# Minibinder substitutions against a folate-pathway diphosphokinase

The target is 2-amino-4-hydroxy-6-hydroxymethyldihydropteridine diphosphokinase from a Patescibacteria bacterium.

Target sequence: MANKVTAYLALGSNIDDRLAFLVKAETMLRTHPEIELLKTSKIYETEPWPRNELPNNHPHEEEGQKWFLNQVVEIKTPLSPQKLADVIAIIEQKIGRIKREHWGAREIDIDILLYGGQIIDTPDLHIPHRHMQDRQFVLVPLVEIAPELKDPLTGRKFSKILEEVKKEDNHKVTPFL

Starting binder sequence: MTKEEFVEMLIKELTDIVEVEYKKFKAEGLGYEEILLKLINIRYKFIDENKAAPEDQIILYDALEEKVKELQ

Predicted complex (target, then binder):
């Protein structure tokens, strides 16, 4: 009964009605009977190119492809890491099944960033999510909602890791509208 | 009133609000994504004010999305 674990999920969308896909995913997480949505970050828009070049519909990419919208949520759940991943896959499938024409682009991606303090490295599941410590589009919204959170791999605060990443990476991550 | 009738009432109330606000924002010159974001925030307020059950919240989101597509 009291086996609920705090987890962090990253949501992203970069094609067609990206905001609608992201909000639908958040709503499906919020309304799932075994998921309690605790915190939701702002939605951020993530630059795919150097800051002074802004491709809205890049001509060499799939039709409808746009900049990523990214968001991080904090949840509490009794689901095991694998069962949580299974629920996420179902949510992604339900949203993605509405729009199948663009195979290289994704209506929605939902990734498990962290699951309590656990470190899981199996063929099917990697927690903490691989490379999250290098990605401003994960770190910015994560630190917004969990400023004191520490990386279980290193014991370092993600807020500190974000400060270091910003010094070396000009990747633009800005609040959306 | 049945649960189905209550949900149908919530759908109608929300879609009436969405139609009025969509037309207002469109007349103000706002783009589609900005309008959609504002309407989504209105839905959150609507859900809170009417204490919509979790299972009905996705139904209300779908109704909002469908209405916006009709108005485009």
């Amino acid at each position: 009964m009291a086996n609920k674990v705090t987890a962090y999920l990253a949501l992203g969308s970069n094609i067609d009605d990206r905001l609608a896909f992201l909000v639908k995913a958040e709503t499906m997480l919020r309304t799932h009977p075994e998921i309690e949505l605790l915190k939701t970050s702002k939605i951020y828009e993530t630059e795919p190119w150097p800051r002074n070049e802004l491709p809205n519909n890049h001509p060499h990419e799939e039709e409808g492809q746009k900049w990523f919208l990214n968001q991080v949520v904090e949840i509490k759940t009794p689901l095991s890491p694998q069962k949580l991943a299974d629920v996420i896959a179902i949510i992604e499938q339900k949203i993605g099944r509405i729009k199948r024409e663009h195979w290289g682009a994704r209506e929605i991606d939902i990734d498990i960033l962290l699951y309590g303090g656990q470190i899981i490295d199996t063929p099917d599941l990697h927690i903490p999510h691989r490379h999250m410590q290098d990605r401003q589009f994960v770190l910015v919204p994560l630190v917004e909602i969990a400023p004191e959170l520490k990386d279980p791999l290193t014991g370092r605060k993600f807020s500190k890791i974000l400060e270091e990443v910003k010094k070396e990476d000009n990747h633009k991550v800005t609040p959306f509208l | 009133m049945t649960k189905e009738e209550f949900v149908e009432m919530l759908i109608k109330e929300l879609t009436d609000i969405v139609e009025v606000e969509y037309k207002k924002f469109k007349a103000e010159g706002l783009g589609y994504e900005e309008i959609l974001l504002k309407l989504i925030n209105i839905r959150y307020k609507f859900i809170d004010e009417n204490k919509a059950a979790p299972e009905d919240q996705i139904i209300l989101y779908d109704a909002l999305e469908e209405k916006v597509k009709e108005l485009q």

All structures here, and all verdicts on whether a change helps, hurts or preserves binding, are computed rather than measured.

## Contacts along binder helices 2 and 3

Round 1 makes Leu36Asp, Gln57Thr and Tyr61Leu in the binder. Leu36 touches target Leu19 and Ala20, and Gln57 meets target Thr31. Tyr61 covers target Ala20, Val23 and Lys24, hydrogen-bonding to the Ala20 backbone. Predicted affinity falls sharply, with no reliable bound pose. Burying a charge against Leu19 is a plausible cause, though the three effects cannot be separated.

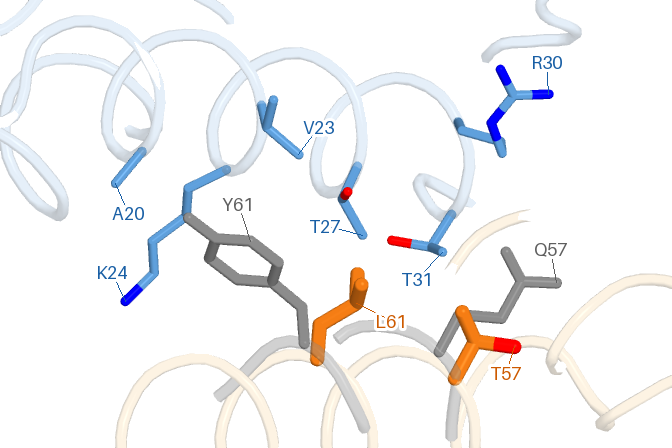
Tyr61Leu and Gln57Thr laid onto the earlier pose near target Ala20, Val23, Lys24 and Thr31, with old side chains gray, new ones orange and target residues blue. In every panel, a dashed line is a polar contact in that particular model; a bond that most other predictions lack is treated as absent in the text.

Round 2 tries Leu37Ile and Arg43Lys. Leu37 lies against target Leu19 and Leu177, while Arg43 hydrogen-bonds to target Thr27. The pair is predicted to weaken binding greatly, and its placement is uncertain. Both substitutions keep their chemical class, so branching or reach may matter.

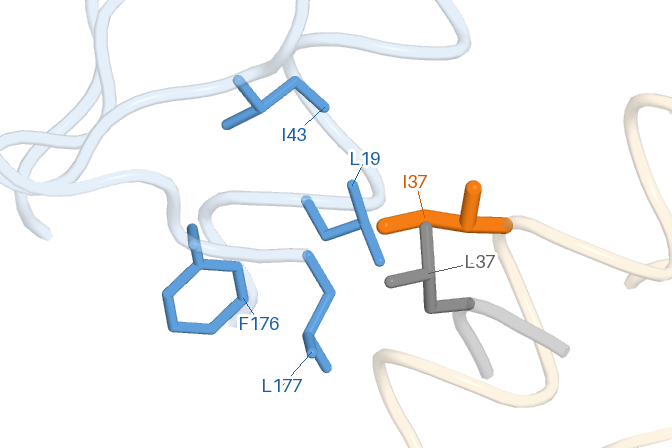
Leu37Ile beside target Leu19, Phe176 and Leu177.

Round 3 combines Glu33Asp, Tyr44Val and Ile58Leu. Glu33 forms a salt bridge with target Arg18 and touches Phe176, Tyr44 hydrogen-bonds to target Glu26, and Ile58 rests on target Lys24 and Thr27. The variant is expected to be a much weaker binder, without a dependable pose. Aspartate may be too short to reach Arg18.

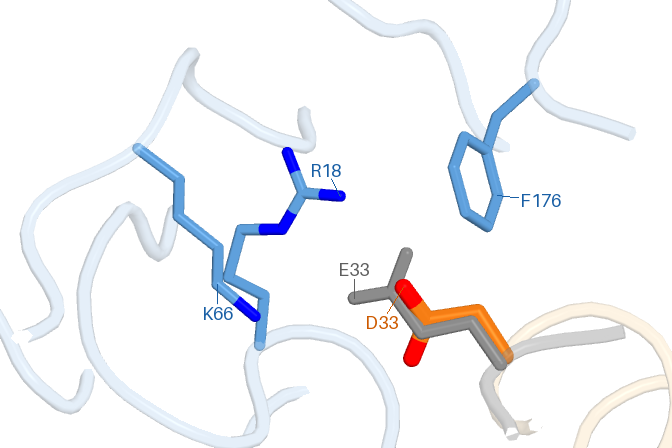
Glu33Asp with target Arg18, Lys66 and Phe176.

Round 4 introduces Glu34Ile and Pro54Thr. Glu34 only grazes target Leu177, and Pro54 sits against target Thr31. Predicted affinity drops steeply and the docking becomes uncertain. These modest contacts do not explain so large a loss.

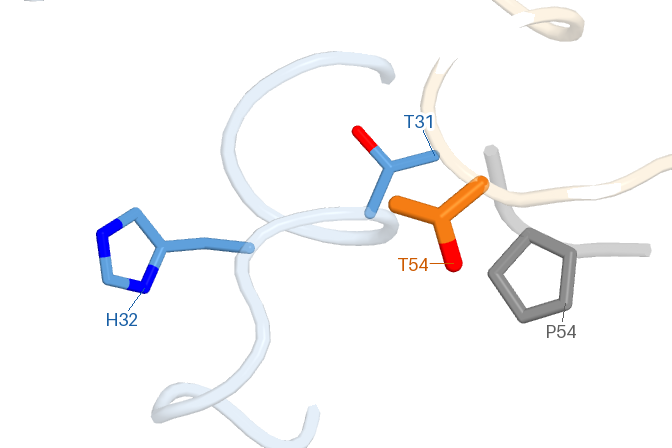
Pro54Thr near target Thr31 and His32.

Round 5 makes Ile40Ala, Asp62Asn and Glu65Lys. Ile40 contacts target Leu19 and Val23, Asp62 pairs with target Lys24, and Glu65 lies near the like-charged target Asp17. Binding is predicted to weaken severely, with no trustworthy pose. Losing hydrophobic bulk and a salt bridge probably outweighs any relief of repulsion.

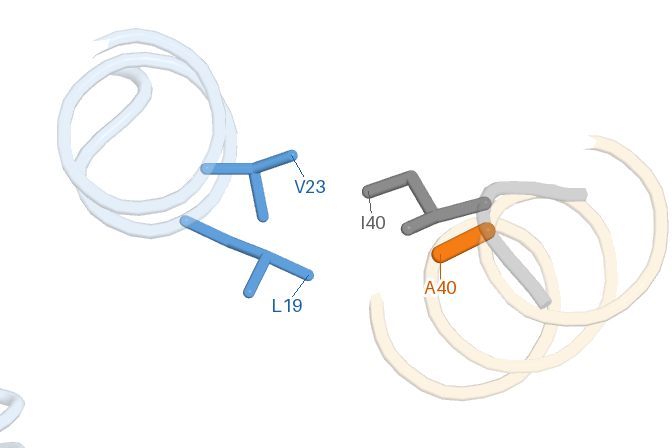
Ile40Ala laid onto the earlier pose, facing target Leu19 and Val23.

Round 6 pairs Ile58Val with Glu65Phe, replacing the residue on target Lys24 and Thr27 and the acid beside target Asp17. Predicted affinity rises greatly, and this variant replaces the starting design as the running best. Val58 touches target Met28, and Phe65 lies over target Asp17 and Ala20. Trading repulsion for nonpolar contact probably helps, though the valine may contribute too.

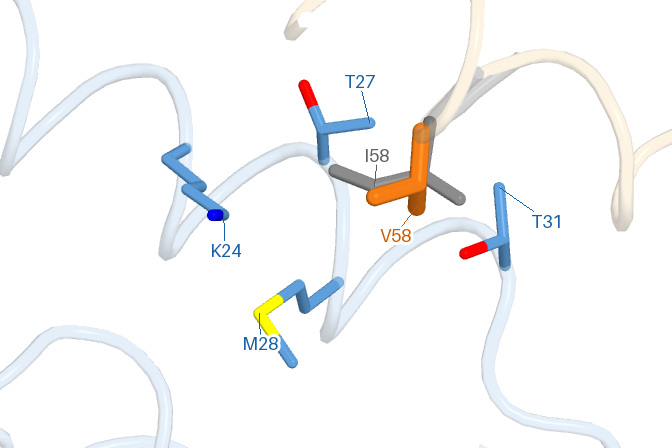
Ile58Val among target Lys24, Thr27, Met28 and Thr31.

## Around target Arg18, Val23 and Met28

Round 7 tests Glu33Tyr and Tyr61Gln. Glu33 now bridges to target Arg18 and Lys66 while touching Phe176, and Tyr61 still covers target Ala20, Val23 and Lys24. A much weaker binder is expected, and no convincing pose emerges. The loss may reflect missing charge pairing, a more polar residue over Val23, or both.

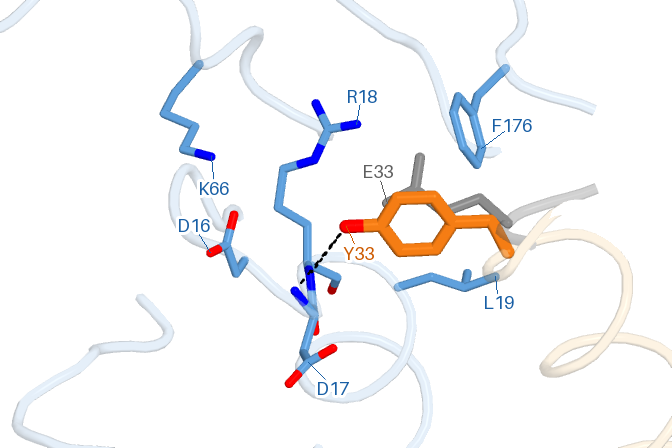
Glu33Tyr near target Arg18, Lys66 and Phe176.

Round 8 makes Ile40Val and Val58Gln. Ile40 spans target Leu19 and Val23, and Val58 meets target Met28. Predicted affinity falls a long way. Val40 reaches only Val23, and Gln58 hydrogen-bonds to target Thr31 instead of touching Met28. Binder Glu34 also loses target Leu177, and Tyr61 its packing with target Ala20. The new hydrogen bond apparently cannot repay the lost packing.

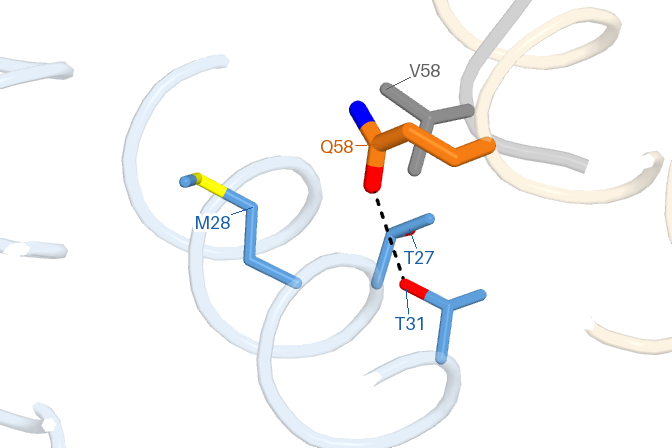
Val58Gln beside target Thr27, Met28 and Thr31.

Round 9 tries Glu33Ala and Phe65Trp. Glu33 holds the salt bridges to target Arg18 and Lys66, and Phe65 covers target Asp17 and Ala20. The substitutions are predicted to weaken binding drastically, leaving the pose unresolved. Alanine cannot pair with either charge, and tryptophan may be too large.

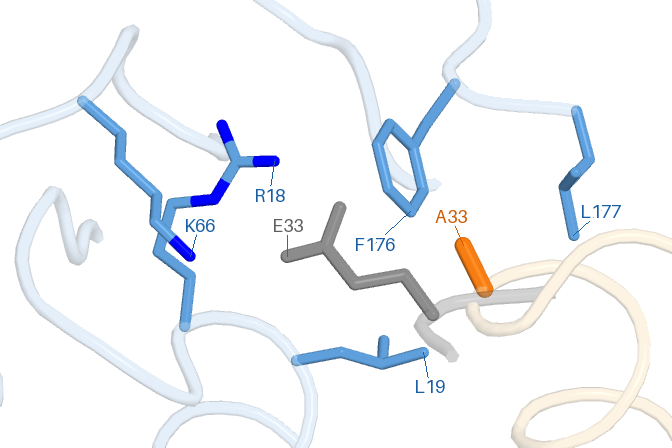
Glu33Ala with target Arg18, Lys66 and Phe176.

Round 10 places Glu33Phe at those same salt bridges and Val58Phe at the contact with target Met28. Predicted affinity plunges, again without a credible pose. Every replacement of Glu33 accompanies a large loss, suggesting that both its charge and length matter, although none is tested alone.

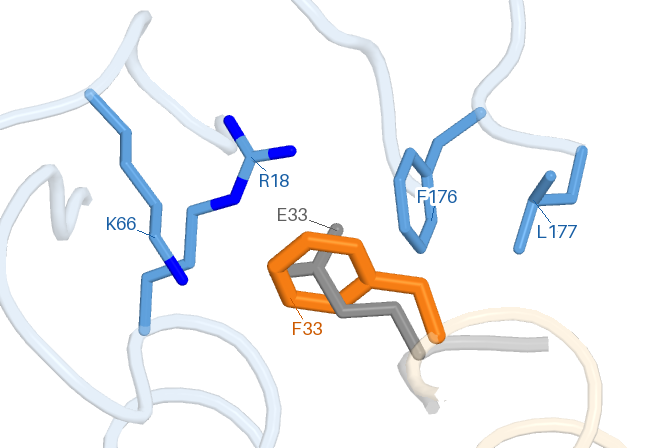
Glu33Phe laid onto the earlier pose near target Arg18, Lys66 and Phe176.

Round 11 combines Val7Ala, Tyr61Leu and Phe65Leu. Val7, in helix 1, has no lasting target contact. Tyr61 touches target Ala20, Val23 and Lys24, and Phe65 touches target Asp17 and Ala20. The variant is expected to be a stronger binder and becomes the running best. Leu61 keeps Val23 and Lys24 but gives up the Ala20 backbone hydrogen bond, while Leu65 contacts Ala20. That bond thus seems dispensable, and Tyr61Leu is unlikely to explain round 1 by itself.

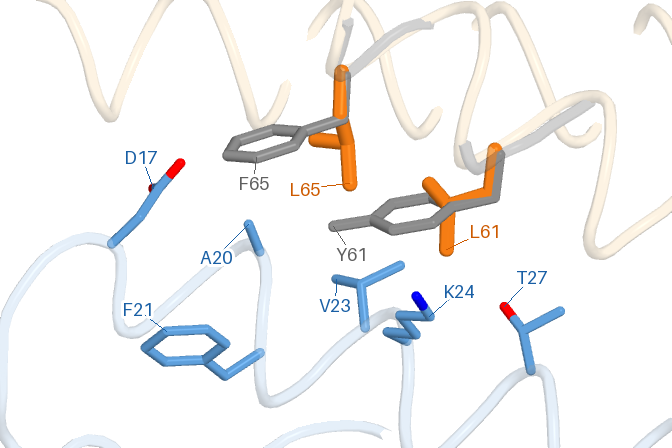
Tyr61Leu and Phe65Leu over target Asp17, Ala20, Val23 and Lys24.

## From target Leu19 to Arg30 and Thr31

Round 12 makes Gln57Glu and Leu65Phe, where the old residues touch target Thr31 and Ala20 respectively. Predicted affinity is about unchanged, so the running best stays. Both contacts persist, Glu57 adds a salt bridge to target Arg30, and Leu61 reaches target Thr27. However, binder Arg43 nears the like-charged Arg30, and Arg43 and Tyr44 lose their hydrogen bonds to the target. Gains and losses may cancel.

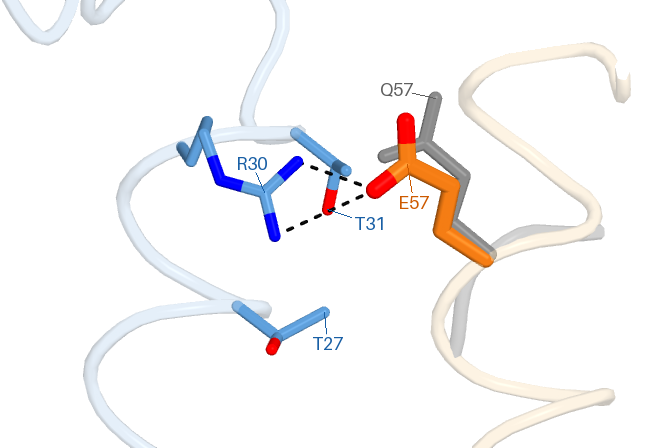
Gln57Glu near target Thr27, Arg30 and Thr31.

Round 13 introduces Leu36Val, Ile40Leu and Pro54Thr. Leu36 touches target Leu19 and Ala20, Ile40 touches target Leu19 and Val23, and Pro54 meets target Thr31. This set is predicted to weaken binding greatly. Leu40 and Thr54 keep their partners, but Val36 misses Ala20, and the hydrogen bonds from binder Arg43 and Tyr44 disappear. Altered shapes may seat helix 2 less well, and losing proline may affect helix 3.

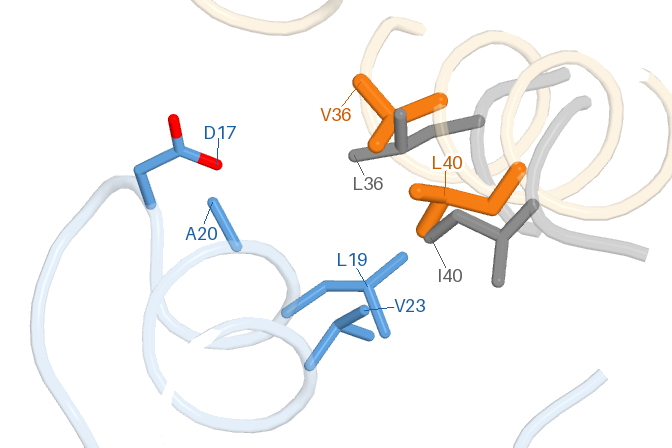
Ile40Leu and Leu36Val facing target Leu19, Ala20 and Val23.

Round 14 tries Gln57Thr and Leu61Tyr. Gln57 contacts target Thr31, and Leu61 lies on target Val23 and Lys24. Predicted affinity falls. Tyr61 recovers its hydrogen bond and packing with target Ala20, but Thr57 only brushes target Thr27 and Thr31, and binder Pro54 loses Thr31. The shorter side chain at 57 may loosen this end of the interface.

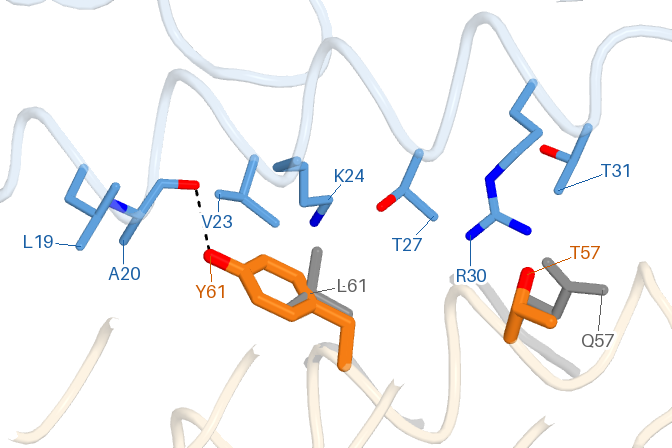
Leu61Tyr and Gln57Thr along target Ala20, Val23, Lys24, Thr27 and Thr31.

Round 15 pairs Tyr44Arg with Leu65Phe. Tyr44 hydrogen-bonds to target Glu26, and Leu65 touches target Ala20. The pair is predicted to strengthen binding and is carried into the running best. Phe65 keeps Ala20 and Leu61 gains target Thr27, yet Arg44 sits near the like-charged target Arg30 and binder Arg43 loses its hydrogen bond to Thr27. These contacts do not readily explain the gain, since round 12 has the same added packing without a net benefit.

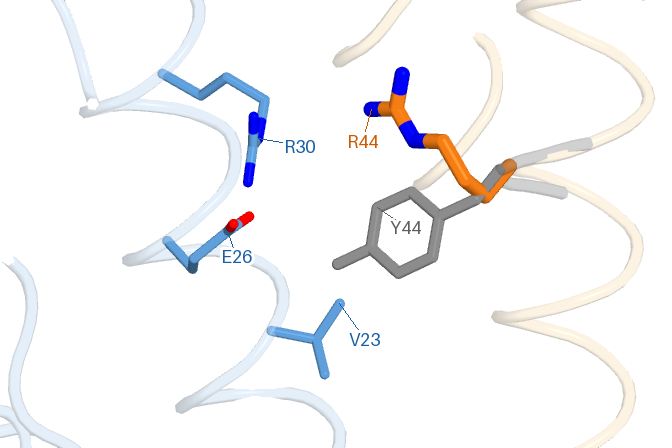
Tyr44Arg near target Val23, Glu26 and Arg30.

## The hydrophobic patch and its edges

Round 16 makes Leu37Ala and Ile40Val. Leu37 contacts target Leu177, and Ile40 spans target Leu19 and Val23. A weaker binder is expected. Ala37 scarcely reaches Leu19 or Leu177, and Val40 loses Leu19, as in round 8. Smaller side chains probably leave this patch underfilled.

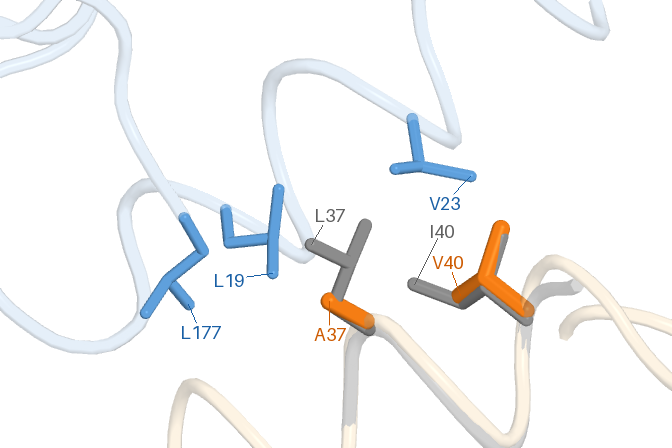
Ile40Val and Leu37Ala with target Leu19, Val23 and Leu177.

Round 17 combines Glu34Trp, Arg44Ser and Asp62Ser. Glu34 skims target Leu177, Arg44 lies near target Arg30, and Asp62 forms a salt bridge with target Lys24. Predicted affinity falls heavily, and the binder cannot be placed reliably. As in round 5, losing the partner of Lys24 is a likely contributor, though the bulky tryptophan could also interfere.

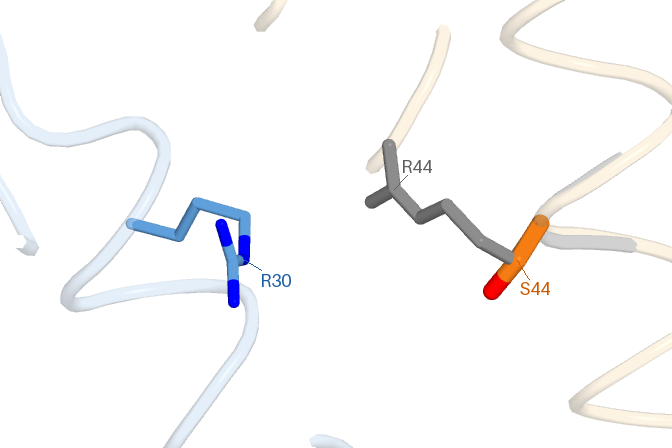
Arg44Ser laid onto the earlier pose beside target Arg30.

Round 18 tests Val58Phe and Phe65Met, at the contacts with target Met28 and Ala20 respectively. Binding is predicted to weaken greatly. Phe58 touches target Thr27 and Met28, and Met65 keeps Ala20. Binder Leu37, Arg43 and Arg44 gain contacts, but Leu36 loses target Ala20, Gln57 loses target Thr31, and Leu61 loses target Thr27. The large ring at 58 may push the binder out of its preferred seating.

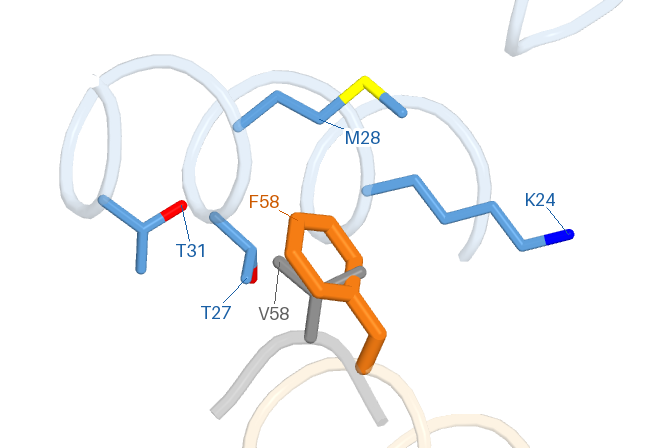
Val58Phe among target Lys24, Thr27, Met28 and Thr31.

## What the target favors

The overall best is the round 15 design, which carries Val7Ala, Tyr44Arg, Ile58Val, Tyr61Leu and Glu65Phe. It has a confidently modelled interface and is expected to be a much stronger binder than the starting design.

Final binder sequence: MTKEEFAEMLIKELTDIVEVEYKKFKAEGLGYEEILLKLINIRRKFIDENKAAPEDQVILLDALFEKVKELQ

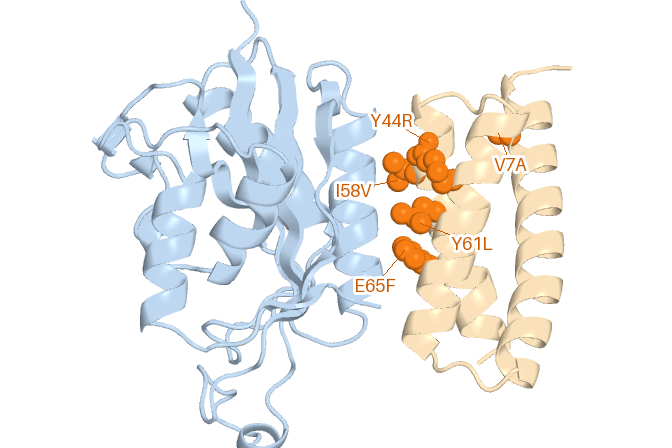
The whole final complex, with the target pale blue, the binder pale orange and side chains that differ from the start as orange spheres.

Because substitutions always come in groups, preferences at single positions are inferences. The predictions favor a closely fitted hydrophobic center, with binder Leu36, Leu37 and Ile40 covering target Leu19, Ala20, Val23 and Leu177. On helix 3 they favor a small nonpolar residue at 58 against target Met28, leucine at 61 over target Val23 and Lys24, and phenylalanine or leucine at 65 over target Ala20.

Around that center, they favor binder Glu33 paired with target Arg18 and binder Asp62 paired with target Lys24. Pro54 and a long polar residue at 57, glutamine or glutamate, suit target Thr31. Binder Tyr32 hydrogen-bonds to target Asp17 but is never varied, and arginine is accepted at 44 for reasons that remain unclear.

The predictions argue against shrinking or charging the hydrophobic center, removing either acid at 33 or 62, putting a bulky or polar residue at 58, or leaving an acid at 65 beside target Asp17.